# A nanobody on the helices of a VapC toxin

How does a binder cover a patch where greasy side chains lie beside charged ones? Burying hydrocarbon is usually favourable, but stripping water from a polar group costs energy unless a partner replaces it. This is the problem posed by a largely helical site on the VapC toxin family PIN domain ribonuclease from Candidatus Goldiibacteriota bacterium HGW-Goldbacteria-1.

Target sequence: MEKVIIDTYAMTSLMFGEPNSAKIAAYIKEWQAKKTKLIMSSVNFGELYYIILRQKGIEAAEALRGIMASTSIEIEVIDIDTAIAAAGIKAHKKMSYADCFAAALAKIHKAPVLTGDKEFKEVEGEIKVIWV

Starting nanobody: QVQLVESGGGLVQAGGSLRLSCAASGYTGGFYTVGWFRQAPGKEREGVAAMLVEGLLTLYADSVKGRFTISRDKGKNTVYLQMDSLKPEDTATYYCAAYLDKGYGDYDNHWGQGTQVTVSS

Folding the sequences together gives this model.
């Protein structure tokens, strides 16, 4: 089954209407039609949630959580093995810890990451990145 | 402050249809992102359908795919939820919630008061 990892950058761009939001929406629409599994780590979801909470308040953050719970994007709970994989990336790469969780899921699922976050250049030789 | 108002709920037999509306009072702009949610007694509120990026992307819960359709009326800033092939399990209070604008500006989250949908067997 085809899979794609969705990181915090992709979702914040979509939710805040950043310049690349239409491109991200088009990718997600295409993947929905193809029944591609879209996965976001619970750590990256937590990051998205606190950004919305800070910028738009609790009611907006709860609306986001409700939208994400109803969508084809699956929030993957992070277990200790995944956390260790992310730590291994963090120890050797110039990336935020949250980005390391998306990269760890990409390795585990053998799936690309959809992102425009330039930090992912640190892992481009190890995982596939779909740039936006 | 803008208020969202849901309408169109009611009592319907299983297999029937209803169309819910969500309209903003005191606001004439468009909706950037809007979602329909429902809450049955004793259960957590859950999302059922959403329209993101001013309509470029629609999303549905698995439980309603193929039966519910989210849409909007262009010139009126009204969002609809068409509910077909209704089942008793769809019985709930239905809410809309929206982000009226994009960007990192002031708080613009809004929830409606809810409209009751009851599906009898």

All structures and binding effects here come from computer prediction, not laboratory measurement. Numbering runs sequentially along each chain, not by an antibody scheme. Changes are always in the binder, and each mutant is made from and compared with the current lead, initially the starting nanobody.

## The binding loops and the central helices

Q: Binder Glu54 has no steady target contact, while Asn109 in CDR3 rests on target Ala60. How does Glu54Leu/Asn109Leu affect predicted affinity?

A: It falls, so the lead stands. Leu109 spreads across target Glu59, Ala60 and Ala63, but Leu54 finds no partner, and binder Gly103 loses its backbone hydrogen bond to target Phe16. Wider coverage in one place may come with loosening in another, though neither change is tested alone.

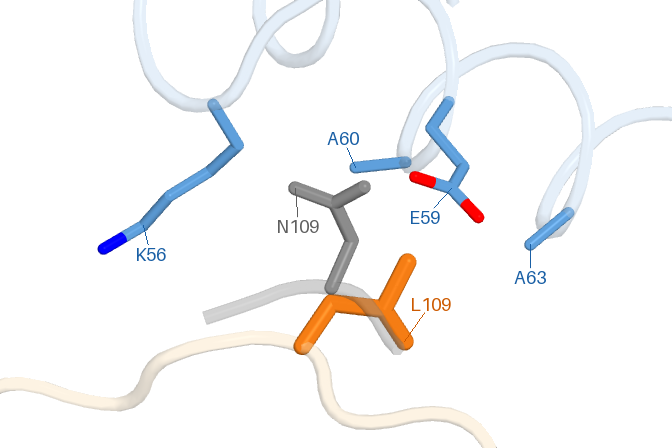
Asn109Leu beside target Lys56, Glu59, Ala60 and Ala63, with the old side chain gray, the new one orange and target residues blue. Throughout, dashed lines are the polar contacts of just the one model drawn; some don't hold up in repeat predictions, and the text doesn't count them.

Q: Binder Ala50 touches target Ile67, and the backbone of Gly103 hydrogen-bonds to target Phe16 and Lys56. Would Ala50Val/Gly103Ala bind any differently?

A: Yes, more weakly in the prediction. Val50 still meets target Ile67, but Ala103 keeps neither bond. Glycine allows backbone angles that alanine resists, which may matter in this stretch of CDR3.

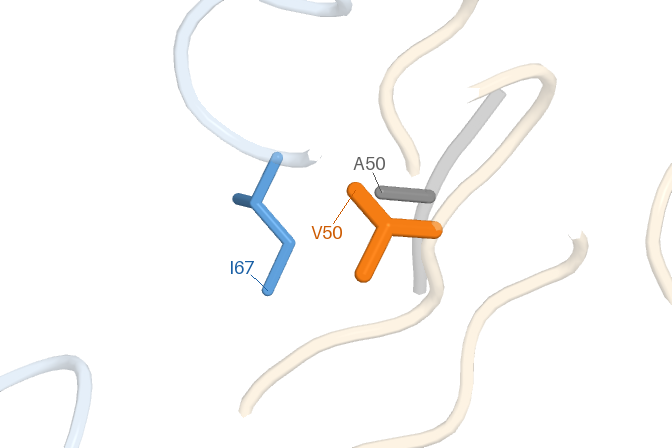
Ala50Val beside target Ile67.

Q: Binder Tyr32 in CDR1 hydrogen-bonds to the backbone of target Leu14 and Gly17, while Tyr107 in CDR3 leans on target Lys56. Does Tyr32Lys/Tyr107Phe favour or disfavour binding?

A: It favours predicted binding and becomes the current lead. Lys32 only grazes target Gly17, but Phe107 nestles against target Phe16, Ile52 and Lys56, with a backbone hydrogen bond to the last. Binder Thr33 also gains a bond to the backbone of target Met15. A ring without a hydroxyl plausibly suits the greasy spot around position 107.

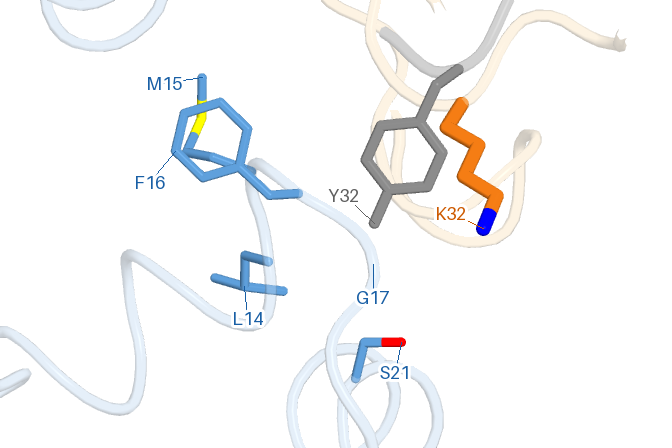
Tyr32Lys beside target Leu14, Met15, Phe16, Gly17 and Ser21.

## Target Ile28, Met15 and their surroundings

Q: In CDR2, binder Leu57 lies against target Ile28 and Lys29, and Thr58 brushes target Gln32. Does Leu57Phe/Thr58Val gain or lose affinity?

A: It loses a great deal of predicted affinity. The model cannot place this mutant reliably, so contacts offer no explanation. A rigid ring may fit poorly where leucine sat, but Val58 could also be responsible.

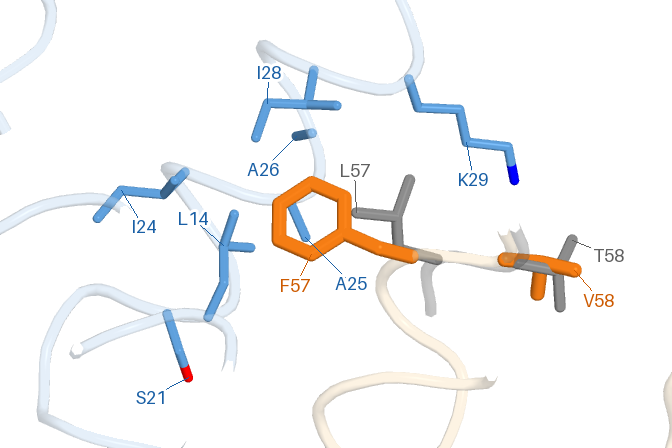
Leu57Phe/Thr58Val laid onto the current lead's pose, near target Ala25, Ile28 and Lys29.

Q: Binder Thr33 touches target Met15 and bonds to its backbone. Binder Tyr99 contacts target Phe16, Ala60 and Leu64, hydrogen-bonding to the backbone of the last two. What does Thr33Trp/Tyr99His do to predicted affinity?

A: It falls sharply. Trp33 reaches target Met15, Ala63 and Ile67 but loses threonine's bond, and His99 is left with just a bond to the Met15 backbone. Crowding by tryptophan, or a polar ring in greasy surroundings, could be the cause.

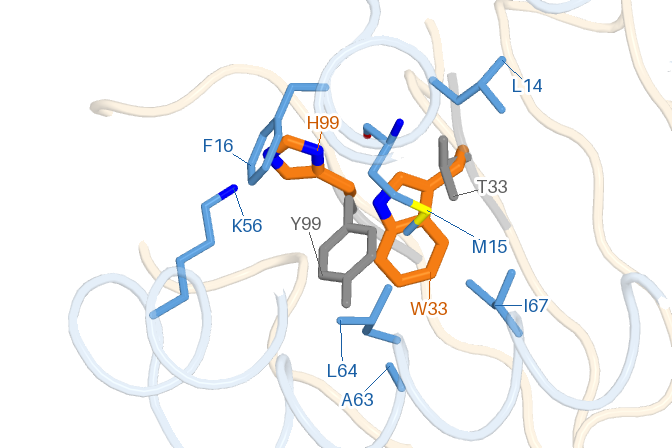
Thr33Trp/Tyr99His among target Met15, Phe16, Ala63, Leu64 and Ile67.

Q: Binder Ala50 now only skims target Ile67 and Ser70, while Tyr99 spans target Phe16, Ala60 and Leu64. Would Ala50Asn/Tyr99Ile alter binding?

A: Yes, it is predicted to bind far more weakly. No trustworthy arrangement emerges, so any reason is a guess: asparagine may bury an unpaired amide, or isoleucine's branch near the backbone may fit badly.

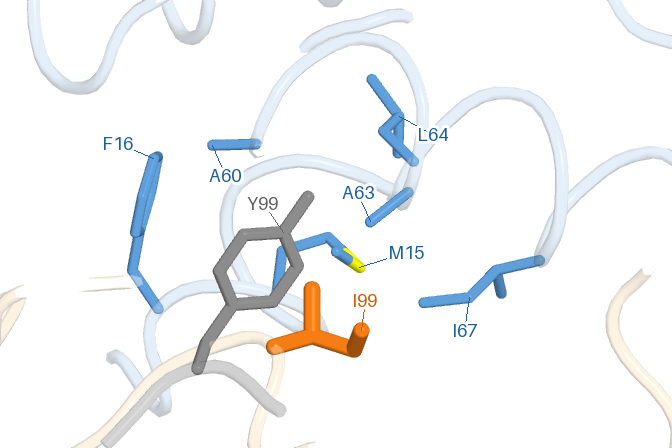
Tyr99Ile among target Met15, Phe16, Ala60, Leu64 and Ile67.

Q: Binder Val53 sits against target Leu14, Ser21 and Ala25, and Phe107 against target Phe16, Ile52 and Lys56. Does Val53Thr/Phe107Asn help or hinder binding?

A: It strongly hinders predicted binding. Thr53 keeps only target Ser21 and Asn107 only target Lys56, while binder Asp106 loses its salt bridge to that lysine. Both changes put polar groups where hydrocarbon met hydrocarbon, a likely shared cost.

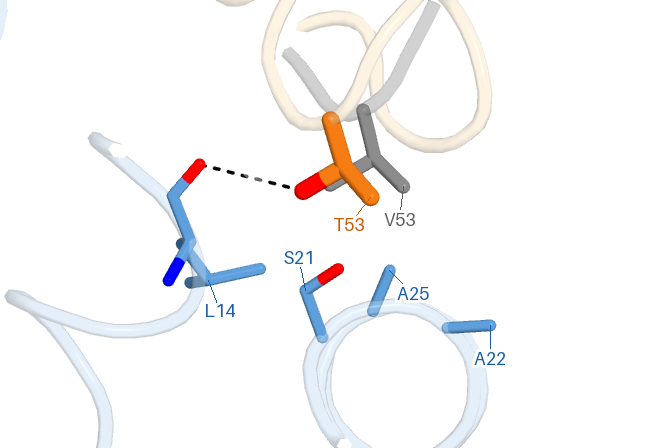
Val53Thr beside target Leu14, Ser21, Ala22 and Ala25.

## CDR2 and the rim around target Lys56

Q: Binder Leu52 touches target Met15, and Asn109 rests on target Ala60 and bonds to its backbone. Does Leu52Phe/Asn109Phe gain or lose affinity?

A: It gains predicted affinity and becomes the current lead. Phe52 contacts target Leu14, Met15, Ile67 and Thr71, while Phe109 covers target Glu59, Ala60 and Ala63. The extra buried surface probably outweighs the lost hydrogen bond, although the credit cannot be divided between the rings.

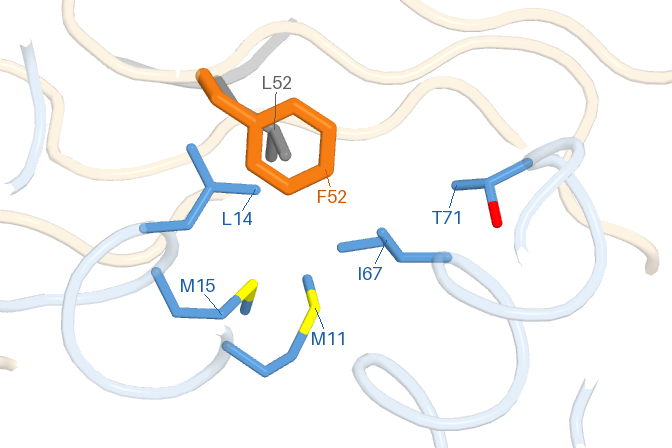
Leu52Phe among target Met11, Leu14, Met15, Ile67 and Thr71.

Q: Binder Leu57 now meets target Leu14, Ala25, Ile28 and Lys29. Binder Tyr99 touches target Met15, Phe16 and Ile67 and retains its hydrogen bonds. How does predicted affinity respond to Leu57Trp/Tyr99Met?

A: It drops steeply. Trp57 reaches target Ile73 and hydrogen-bonds to target Gln32 but leaves Ala25 and Lys29, while Met99 keeps only target Phe16. Binder Tyr60 loses its backbone bond to target Ser70, suggesting that the large ring displaces neighbouring residues.

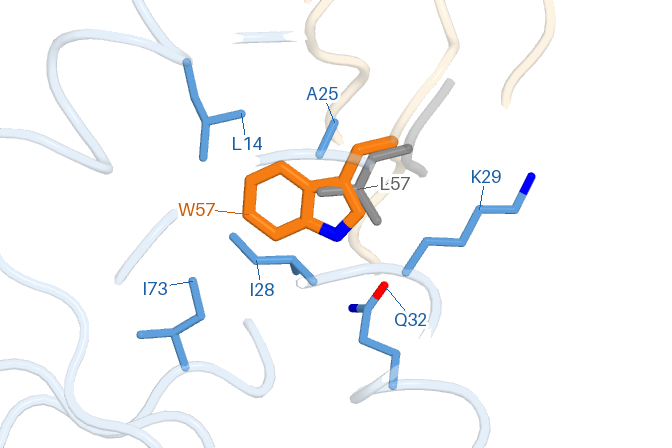
Leu57Trp beside target Leu14, Ala25, Ile28, Lys29, Gln32 and Ile73.

Q: Binder Lys102 lies near the like charge of target Lys56, with which binder Asp106 forms a salt bridge. Would Lys102Arg/Asp106Glu bind differently?

A: No, predicted binding is essentially the same, and the lead stays. Neither new residue holds a steady contact. Losing a repulsion may offset losing an attraction, or both may count for little near water.

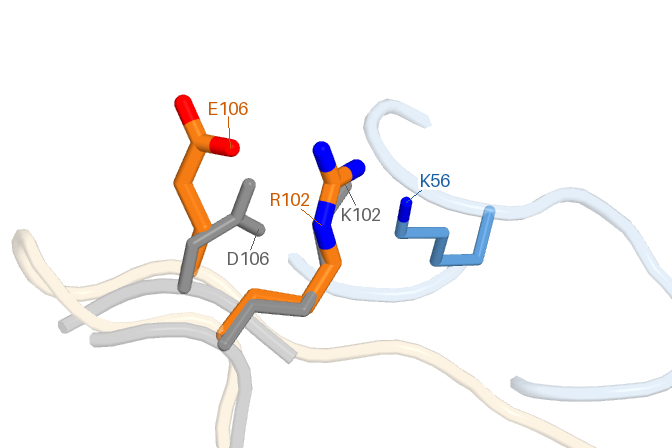
Lys102Arg/Asp106Glu near target Lys56.

Q: Binder Leu56 covers target Ala22, and Leu57 lies on target Leu14, Ala25, Ile28 and Lys29. Is Leu56Asp/Leu57Trp favourable or unfavourable?

A: It is highly unfavourable for predicted binding. Asp56 leaves target Ala22 and scarcely reaches target Lys29. Trp57 again bonds to target Gln32, and again the link between binder Tyr60 and target Ser70 disappears. The repetition casts suspicion on tryptophan, though the lost leucine at 56 may add to the cost.

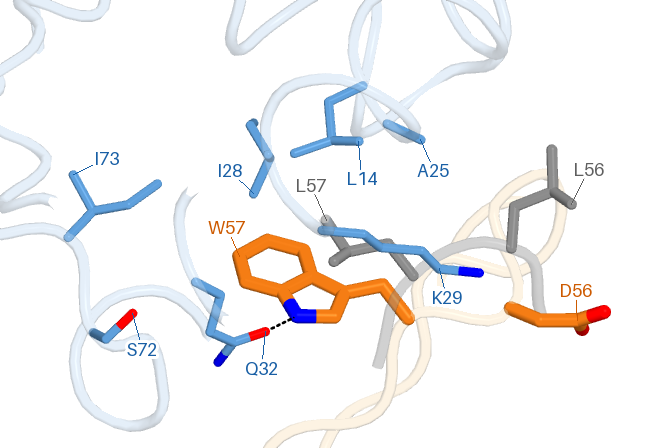
Leu56Asp/Leu57Trp near target Ala25, Ile28, Lys29, Gln32 and Ile73.

## Between target Ile67 and Phe16

Q: Binder Phe52 and Tyr99 both touch target Met15 and Ile67, and Tyr99 bonds to the backbone of target Ala60 and Leu64. Does Phe52Met/Tyr99Leu gain or lose affinity?

A: Neither, in the prediction, so it is not carried forward. Met52 keeps target Leu14, Met15 and Thr71, and Leu99 contacts target Met15 and Phe16. Tyrosine's hydrogen bonds thus appear dispensable here, and a suitably shaped greasy side chain may suffice.

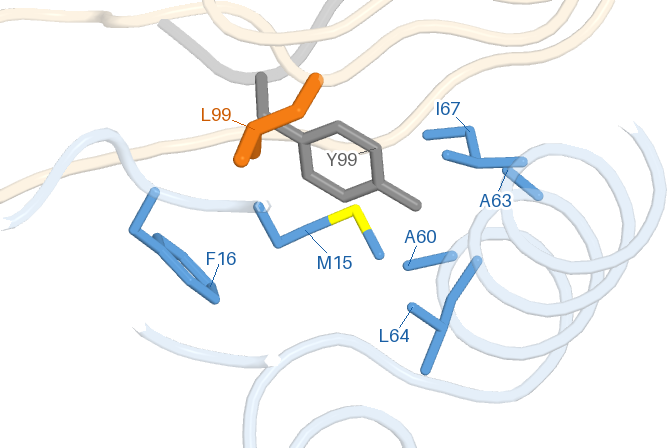
Tyr99Leu among target Met15, Phe16, Ala60, Leu64 and Ile67.

Q: Binder Lys32 now touches target Phe16 and bonds to its backbone, while Gly35 is barely within reach of target Ile67. What happens to predicted affinity with Lys32Val/Gly35Ile?

A: It falls. Val32 keeps the contact without the bond. Ile35 meets target Ile67, but binder Phe37 and Phe52 lose their hold on it, so the added bulk may displace better contacts.

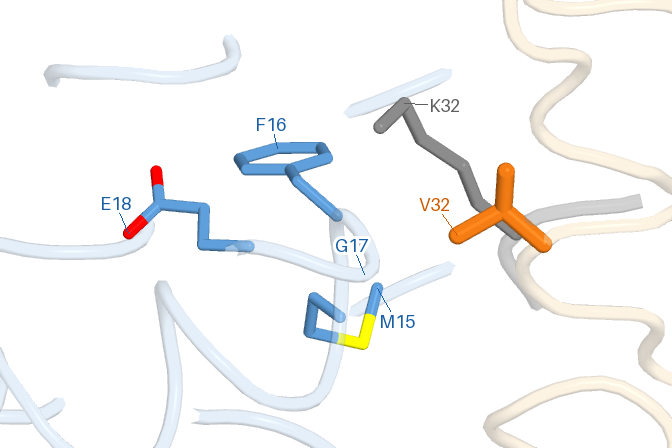
Lys32Val beside target Met15, Phe16, Gly17 and Glu18.

Q: Binder Lys32 bonds to the backbone of target Phe16, and Tyr104 has no lasting target contact. Would Lys32Tyr/Tyr104Pro bind any differently?

A: No, the prediction hardly moves, and the lead is retained. Tyr32 lies on target Phe16 and Gly17 without the hydrogen bond, and Pro104 makes no steady contact. Added packing may compensate for the bond.

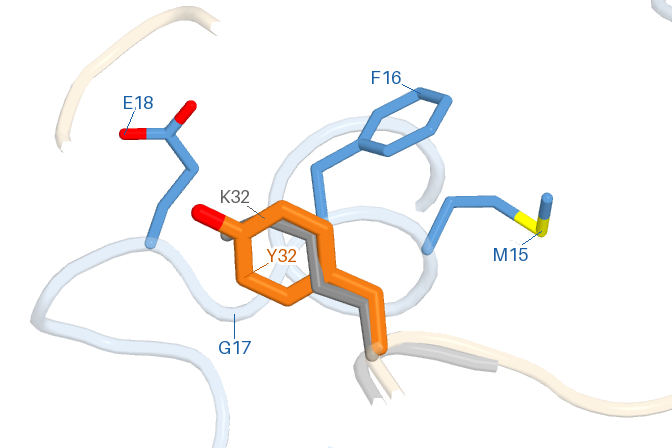
Lys32Tyr next to target Met15, Phe16, Gly17 and Glu18.

Q: With binder Lys32 against target Phe16 and Lys102 near target Lys56, does Lys32Tyr/Lys102Arg favour or disfavour binding?

A: It is predicted to do neither, and the lead stays. Tyr32 again covers target Phe16 and Gly17, while Arg102 has no steady partner. Restoring tyrosine costs little in both mutants, hinting that Phe107 drove the earlier gain from Tyr32Lys/Tyr107Phe.

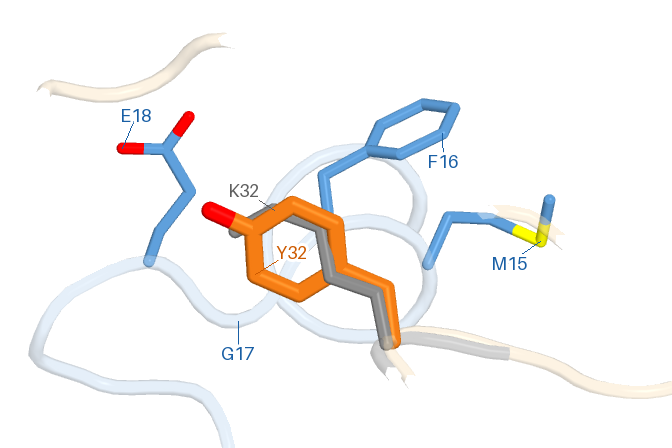
Lys32Tyr with target Phe16 and Gly17, flanked by Met15 and Glu18.

## The helical faces at target Ala60 and Ala25

Q: Binder Asp101 has no steady target contact, and Phe109 covers target Glu59, Ala60 and Ala63. Does Asp101Glu/Phe109Leu gain or lose affinity?

A: Neither gain nor loss is predicted, so the lead remains. Glu101 stays unengaged, and Leu109 covers the same residues as the ring did. This patch seems to accept either hydrophobe, which suggests that the setback with Glu54Leu/Asn109Leu arose from Leu54 or from that earlier background.

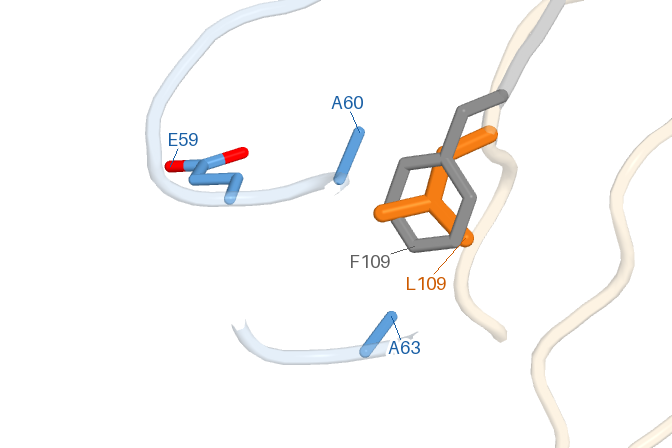
Phe109Leu over target Glu59, Ala60 and Ala63.

Q: Binder Leu57 contacts target Leu14, Ala25, Ile28 and Lys29, and Phe107 contacts target Phe16, Ile52 and Lys56. How does Leu57Asn/Phe107Leu affect predicted affinity?

A: It falls a long way. Asn57 keeps only target Ala25, bonding to its backbone, and Leu107 no longer packs against target Ile52 or Lys56. The new hydrogen bond probably cannot repay the greasy contact lost at both positions.

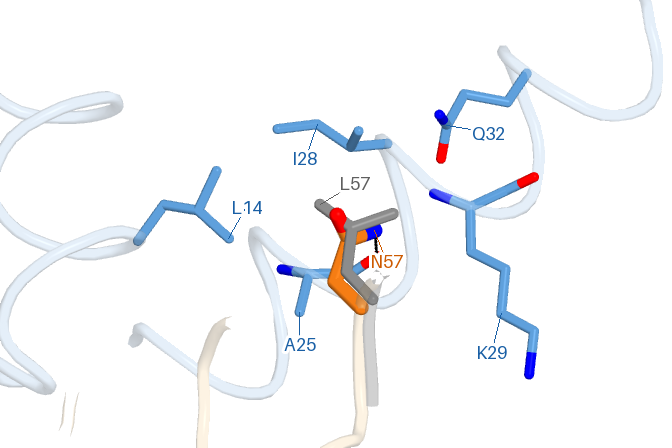
Leu57Asn beside target Leu14, Ala25, Ile28, Lys29 and Gln32.

## The whole interface

The best design carries Tyr32Lys/Leu52Phe/Tyr107Phe/Asn109Phe. It is predicted to bind far better than the starting nanobody, with a confidently modelled interface.

Final sequence: QVQLVESGGGLVQAGGSLRLSCAASGYTGGFKTVGWFRQAPGKEREGVAAMFVEGLLTLYADSVKGRFTISRDKGKNTVYLQMDSLKPEDTATYYCAAYLDKGYGDFDFHWGQGTQVTVSS

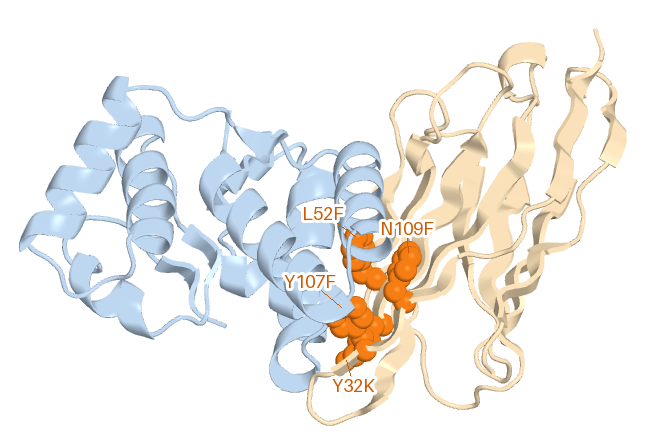
The final complex, with the target pale blue, the binder pale orange and side chains that differ from the start as orange spheres.

What does this target want? The predictions favour hydrophobic side chains that fit without crowding. On the binder, that means phenylalanine at 107 against target Phe16, Ile52 and Lys56, and phenylalanine or leucine at 109 over target Ala60 and Ala63. Around target Met15, the binder pair Phe52 and Tyr99 serves, as does Met52 with Leu99. Binder Leu57 appears well matched to target Ala25 and Ile28, since every mutant replacing it fares far worse, though each carries a second change.

The predictions also favour keeping binder Val53 and Leu56 greasy, Thr33 and Gly35 small, and the backbone bonds to target Ser70 intact. Binder position 32 accepts lysine or tyrosine, and swaps that preserve charge at 101, 102 and 106 seem to matter little. They disfavour large rings at 57 and polar groups on the greasy patches, even when these bring a new hydrogen bond.